The target is a HicB family protein from Hyphomicrobiales: MAKHYVLALLHKEDGAYGISFPDYPGVISGGTTFNDAVNRGANTLVFHLQSLAEDGLEIQLPRDAPEDAIAEMTEEEFANAMPALIEIDFPGKSVRVNVSIEEGLLGQIDNAARMTGESRSAFLARAARERLRA

The starting design is a 64-residue minibinder: MKSLREQLQDLAKEGAKMSDALMTFQISPGGKLVIRARAKNPEDREIVEKFIEKMKEAWDEANR

Modelled complex:
């Protein structure tokens, strides 16, 4: 795992806060407070990055020049957004492994993964992370 | 007129307001929409599944 600072944009809307990440446009979150928005945003980004790793996909690092994202903002966007640098632990590379699992258990794993919308690999990785934290 | 990306981002924002479930999207290099989600309970799962369907509908409309 490697730490990187990621540019986030926070904006206040209707008494709450939204958060987005210019380098990861599919990661959007928010909260009723500033701290909620930052914490939930960071968790969503980590989930996104971990999911990419678990699927064996390349994880793009944030742009080396975050000022470029700020320079791309319109006057209205700039006036309504607070830029922030958020420290994120990026996952490592995925490796392929071979495992043997009893077929009844594997069926239960696949059923549970389907119910949460996860791949088999994502389910197994999440279960392992939860076990390791216990 | 909102772009497809902006429409998907708006849906993700709405989902985040209504649920603690995690949901992200990605447009893969092959031009496919990939949605990833995780919910801790049945209430959040029902909510996020509705937003996943809305995102797929927006994608299908734009690519019909």
């Amino acid at each position: 795992m490697a730490k990187h600072y990621v540019l986030a944009l926070l904006h206040k809307e209707d008494g709450a806060y939204g958060i987005s990440f210019p380098d990861y446009p599919g990661v959007i979150s928010g909260g009723t407070t500033f701290n909620d928005a930052v914490n939930r945003g960071a968790n969503t980004l980590v989930f996104h990055l971990q999911s990419l790793a678990e699927d064996g996909l390349e994880i793009q690092l944030p742009r080396d020049a975050p000022e470029d994202a700020i320079a791309e903002m319109t006057e209205e966007e700039f006036a309504n957004a607070m830029p922030a640098l958020i420290e994120i632990d990026f996952p490592g590379k995925s490796v392929r492994v071979n495992v043997s699992i009893e077929e009844g258990l594997l069926g239960q794993i696949d059923n549970a993964a389907r119910m949460t919308g996860e791949s088999r690999s994502a389910f197994l990785a999440r279960a392992a992370r939860e076990r390791l934290r216990a | 007129m909102k772009s497809l990306r902006e429409q998907l981002q708006d849906l993700a924002k709405e989902g985040a307001k209504m649920s603690d479930a995690l949901m992200t999207f990605q447009i893969s290099p092959g031009g496919k929409l990939v949605i990833r989600a995780r919910a801790k309970n049945p209430e959040d799962r029902e909510i996020v599944e509705k937003f996943i369907e809305k995102m797929k509908e927006a994608w299908d409309e734009a690519n019909r």

The target's site includes a loop and strand from Pro25 to Ser29, a helix bearing Phe47, His48 and Asp55, and a patch around Met115. All structures and binding effects here come from computer prediction, not measurement. Each mutant is built on and compared with the template, the best design so far.

## Mutant 1

What happens on changing the binder's alanine 16 to lysine, threonine 24 to glycine and alanine 37 to tyrosine?

Result: Predicted affinity falls sharply, and the binder cannot be placed reliably. Glycine cannot supply Thr24's side-chain contacts with target Phe47 and His48, though any of the changes could be responsible.

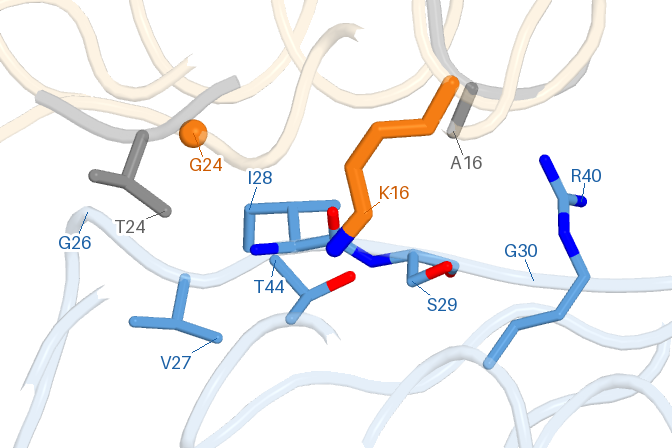
Alanine 16 to lysine and threonine 24 to glycine are overlaid near target Ser29, Arg40 and Thr44, with old side chains gray, new ones orange and target residues blue. Throughout, dashed lines are the polar contacts of just the one model drawn; a bond that most other predictions lack is treated as absent in the text.

## Mutant 2

How about serine 19 to glycine, glutamine 26 to histidine and arginine 36 to tyrosine?

Result: Predicted affinity rises, making this the template. On the second strand, Arg36 touched target Phe47 and formed a salt bridge with Asp55. Tyr36 hydrogen-bonds to Asp55 and lies against Phe47, His48, Ser51 and Leu52. His26 also meets target Leu52, which glutamine only grazed, while binder positions 12, 16 and 19 lose contacts. Fuller coverage of the target helix plausibly outweighs those losses, but no change is tested alone.

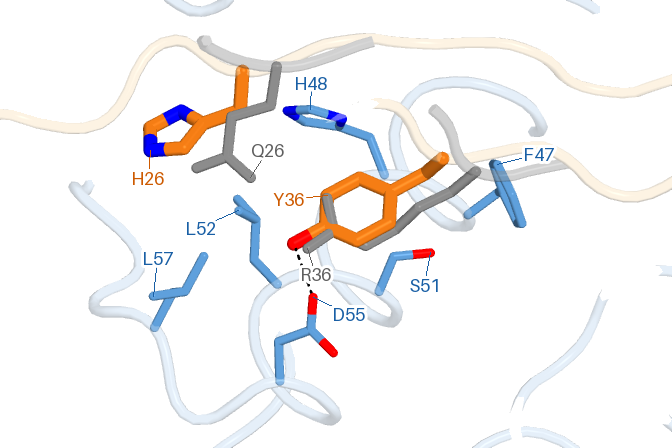
Arginine 36 to tyrosine and glutamine 26 to histidine appear beside target Phe47, Leu52 and Asp55.

## Mutant 3

What follows from glutamate 6 to serine, glutamine 9 to arginine and tyrosine 36 to glycine?

Result: The combination is predicted to destabilize the complex greatly. Gly36 gives up the ring's broad contact with the target helix, and Arg9 loses glutamine's hydrogen bond to the target's Pro25 backbone. Both losses may matter. Position 6 makes no steady contact either way.

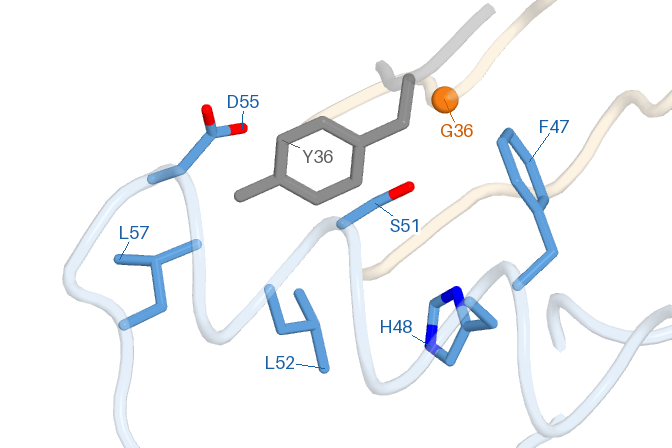
Tyrosine 36 to glycine is shown with target Phe47, His48 and Asp55.

## Mutant 4

What does histidine 26 to glutamate do alone?

Result: Predicted affinity falls steeply, with no dependable binding arrangement. This first-strand position rested against target Leu52, a nonpolar neighbor that probably suits a ring better than a negative charge.

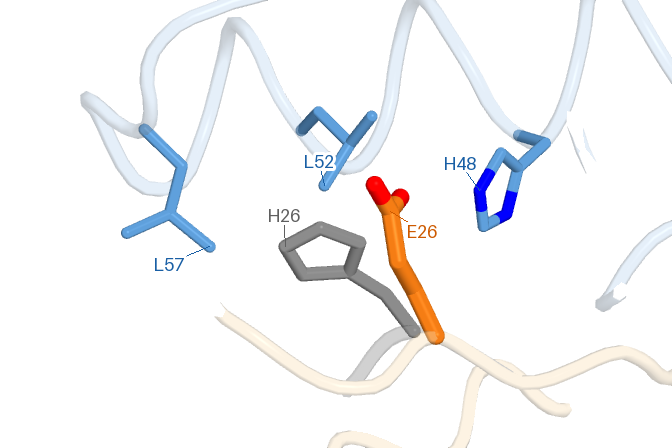
Histidine 26 to glutamate is overlaid near target His48, Leu52 and Leu57.

## Mutant 5

What about glutamine 9 to lysine, valine 34 to glutamate and arginine 45 to isoleucine?

Result: Together they are predicted to destabilize the complex severely, leaving its geometry uncertain. Val34 and Arg45 only brushed the target. Losing Gln9's hydrogen bond or bringing Glu34 near the target's acidic Asp55 could contribute.

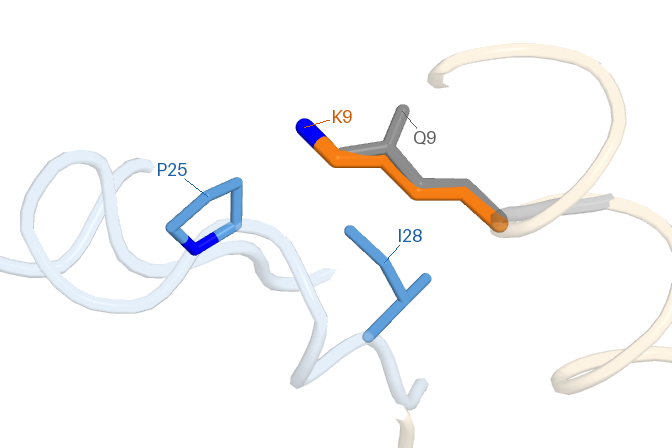
Glutamine 9 to lysine is overlaid beside target Pro25 and Ile28.

## Mutant 6

How does threonine 24 to serine fare?

Result: Predicted affinity holds about steady, and the template stays. Serine keeps the hydrogen bond to target His48 but loses contact with Val27 and Phe47. The hydroxyl may matter more than the methyl, although new contacts from binder Leu22 and His26 could compensate.

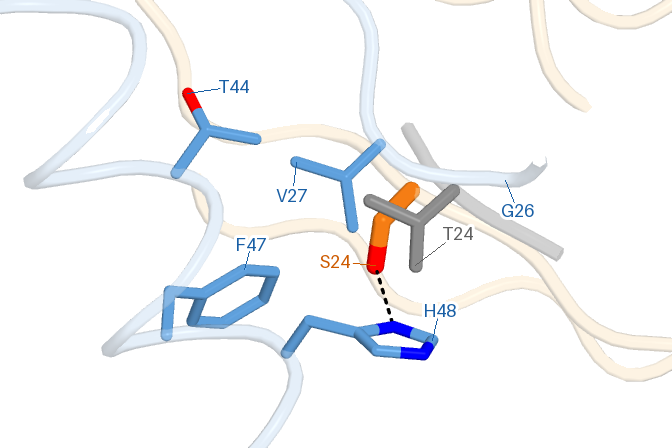
Threonine 24 to serine appears with target Val27, Phe47 and His48.

## Mutant 7

What comes of arginine 5 to histidine, arginine 38 to tyrosine and arginine 45 to leucine?

Result: Predicted affinity falls far, and no convincing complex emerges. Arg5 lay against target Pro25, while Arg38 touched Phe47 and paired with Glu118. Tyrosine cannot form that salt bridge, which is one possible cause.

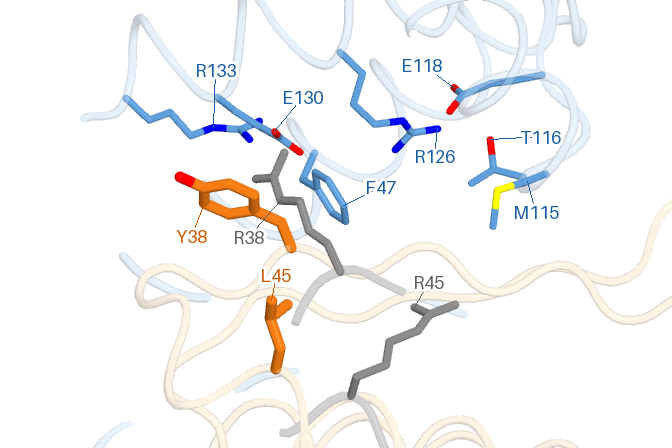
Arginine 38 to tyrosine and arginine 45 to leucine appear near target Phe47, Met115 and Glu118.

## Mutant 8

What is the effect of lysine 13 to phenylalanine, valine 34 to leucine and alanine 37 to glycine?

Result: These changes are predicted to destabilize the complex strongly. On the first helix, Phe13 touches target Glu13, Gly18 and Ile28 but lacks lysine's salt bridge. Positions 34 and 37 remain marginal contacts. A nonpolar ring beside a charge, or a strand loosened by glycine, might explain the drop.

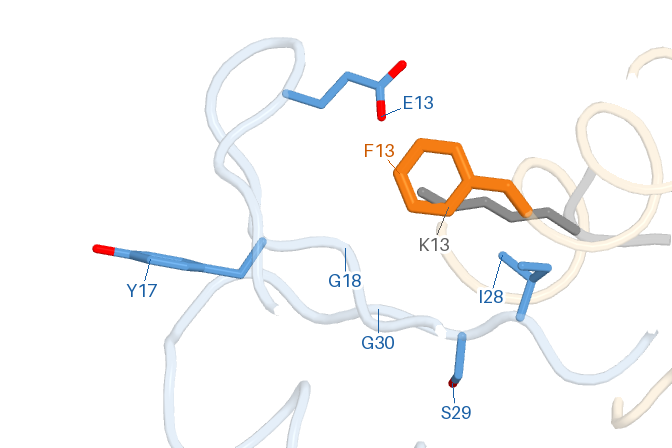
Lysine 13 to phenylalanine is shown with target Glu13, Gly18 and Ile28.

## Mutant 9

Where do histidine 26 to aspartate, tyrosine 36 to arginine and arginine 38 to glutamine lead?

Result: Predicted affinity falls. Arg36 regains its salt bridge to target Asp55 but covers less helix, Asp26 scarcely reaches target Leu52, and Gln38 loses the pairing with target Glu118. The restored bridge apparently cannot offset the combined losses.

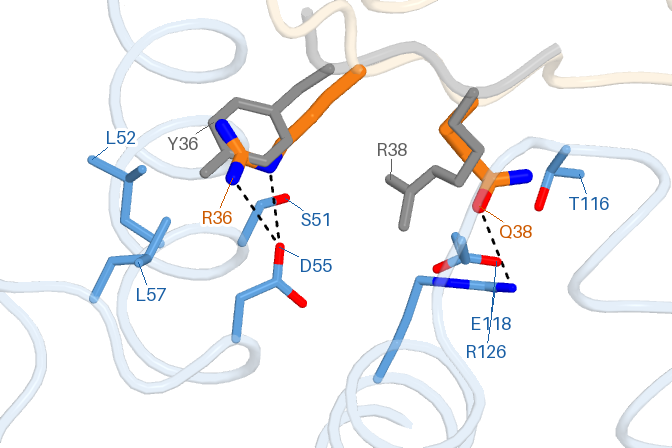
Tyrosine 36 to arginine and arginine 38 to glutamine appear with target Leu52, Asp55 and Glu118.

## Mutant 10

What happens with lysine 13 to serine?

Result: Predicted affinity is essentially unchanged, so the template keeps lysine. Serine loses the salt bridge to target Glu13 and most contact with Ile28. That bridge therefore seems dispensable, and its loss alone is unlikely to explain mutant 8.

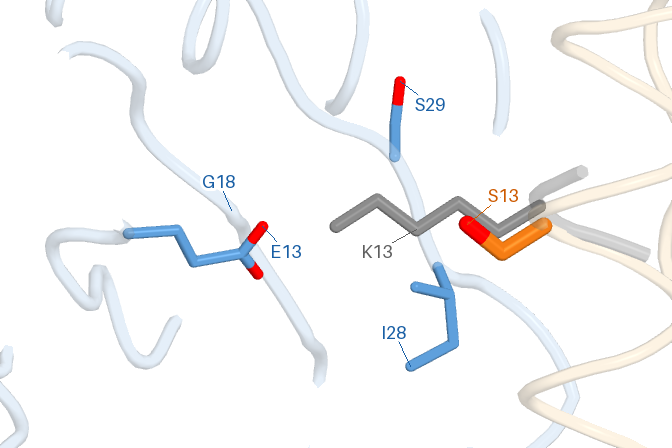
Lysine 13 to serine is drawn beside target Glu13 and Ile28.

## Mutant 11

How do glutamine 9 to aspartate, leucine 22 to phenylalanine and phenylalanine 25 to asparagine fare?

Result: They are predicted to destabilize the complex greatly. Phe22 still touches target Thr44 and Phe47, and Asp9 bonds to the target backbone at Gly26 instead of Pro25. Asn25 keeps a backbone bond to Gly26 but loses the ring's packing. The binder shifts, breaking Thr24's bond to target His48, so the damage seems to spread beyond the changed positions.

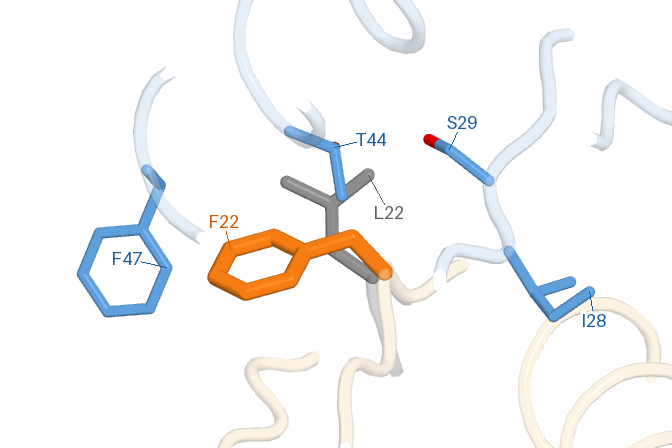
Leucine 22 to phenylalanine is overlaid near target Thr44 and Phe47.

## Mutant 12

What does proline 42 to glutamine do?

Result: It is predicted to stabilize the complex and joins the template. Either residue, on the binder's second helix, touches target Met115, and elsewhere Thr24 loses contact with target Phe47. These contacts do not explain the gain.

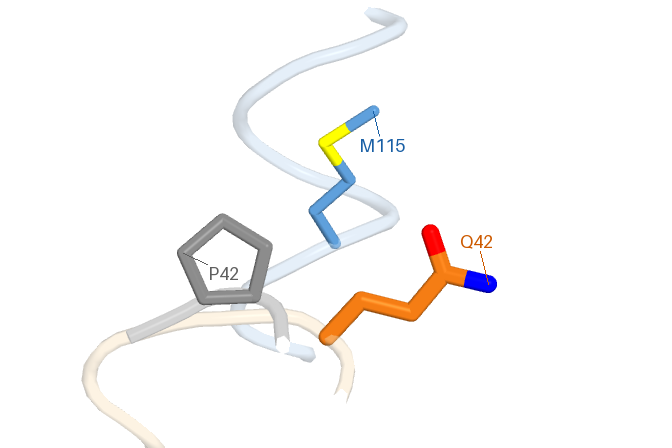
Proline 42 to glutamine appears beside target Met115.

## Mutant 13

What about leucine 22 to isoleucine?

Result: Predicted affinity falls. Both side chains reach from the first strand to target Thr44 and Phe47, so the contacts offer no clear reason. Isoleucine branches nearer the backbone and may fit less comfortably.

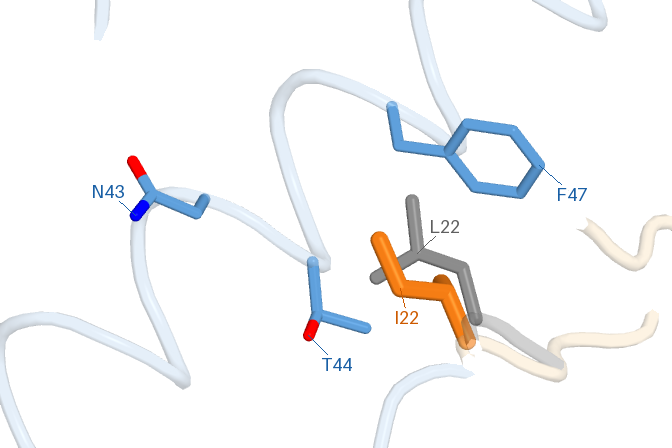
Leucine 22 to isoleucine is shown with target Asn43, Thr44 and Phe47.

## Mutant 14

How does the complex respond to arginine 38 to aspartate?

Result: Predicted affinity falls sharply. Arg38 lay against target Phe47, Glu118 and Arg126, despite sharing Arg126's charge. Aspartate loses these contacts, the binder moves, and Ala39's backbone bond to target Thr116 disappears. Aspartate is probably too short, and Glu118 may repel it.

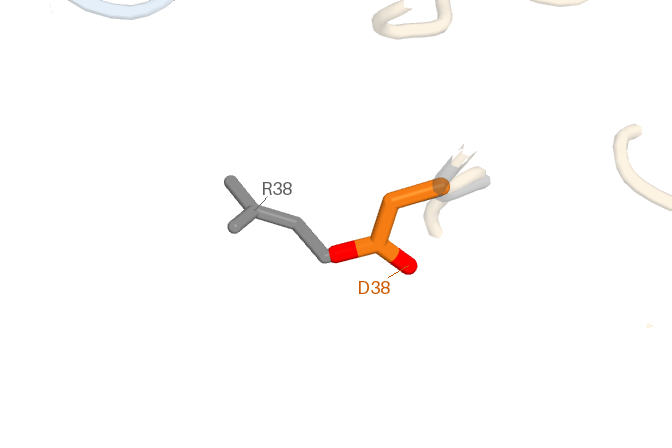
Arginine 38 to aspartate is overlaid with no target residues drawn.

## Mutant 15

What follows from lysine 13 to serine, phenylalanine 25 to asparagine and asparagine 41 to isoleucine?

Result: The set is predicted to destabilize the complex severely, and the binder's placement becomes unreliable. Ser13 was tolerated alone, so suspicion falls on losing Phe25's ring against target Gly26, or on altering the loop where Asn41 skimmed target Met115.

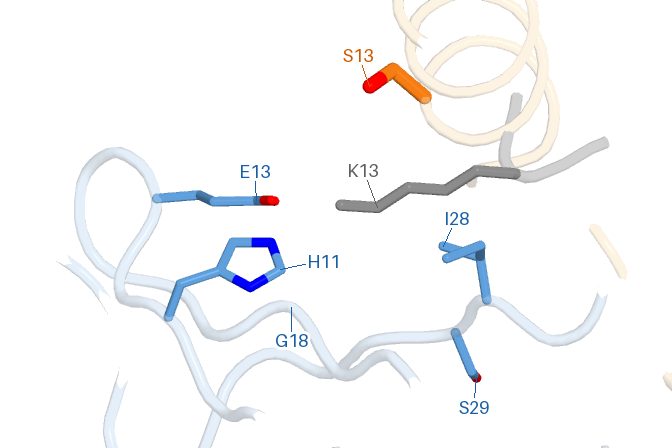
Lysine 13 to serine is overlaid near target His11, Glu13 and Ile28.

## Mutant 16

What does phenylalanine 25 to leucine do alone?

Result: Predicted affinity falls steeply. The backbone bond to target Gly26 survives, but the packing there is lost. The binder shifts, and despite new contacts elsewhere, Arg5 and Gln9 lose their hold on the target's Pro25 and Ile28 stretch. The aromatic ring appears to help seat the binder.

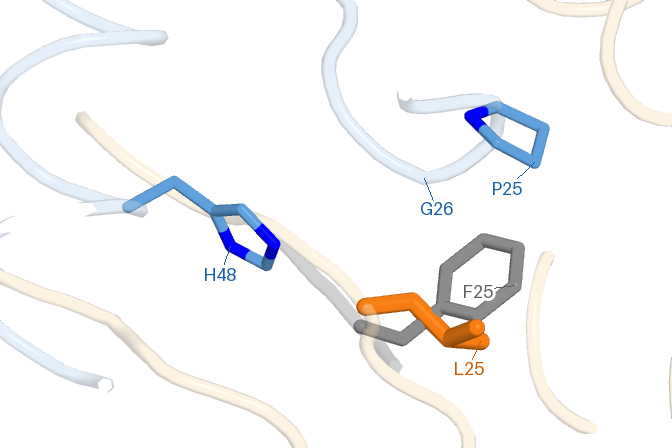
Phenylalanine 25 to leucine appears with target Pro25, Gly26 and His48.

## What this target wants

The best design is mutant 12, with predicted affinity far above the start. It carries Gly19, His26, Tyr36 and Gln42: MKSLREQLQDLAKEGAKMGDALMTFHISPGGKLVIYARAKNQEDREIVEKFIEKMKEAWDEANR

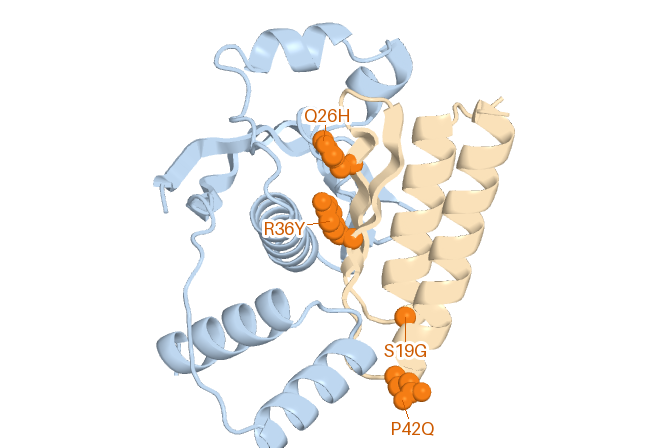
The final complex shows the target in pale blue, the binder in pale orange and side chains differing from the start as orange spheres.

The predictions favor covering the target helix from Thr44 to Asp55 with leucine at binder position 22, a small hydroxyl side chain at 24, histidine at 26 and tyrosine at 36, though tyrosine's support comes only from combined changes. They also favor aromatic Phe25 against target Gly26, long Arg38 between target Phe47 and Glu118, and glutamine over proline at 42. Gln9's bond to the target backbone may help, whereas Lys13's salt bridge appears optional.

The same predictions argue against acidic residues at 26 or 38, and against assuming that similar nonpolar residues are interchangeable: even isoleucine at 22 or leucine at 25 lowers predicted affinity.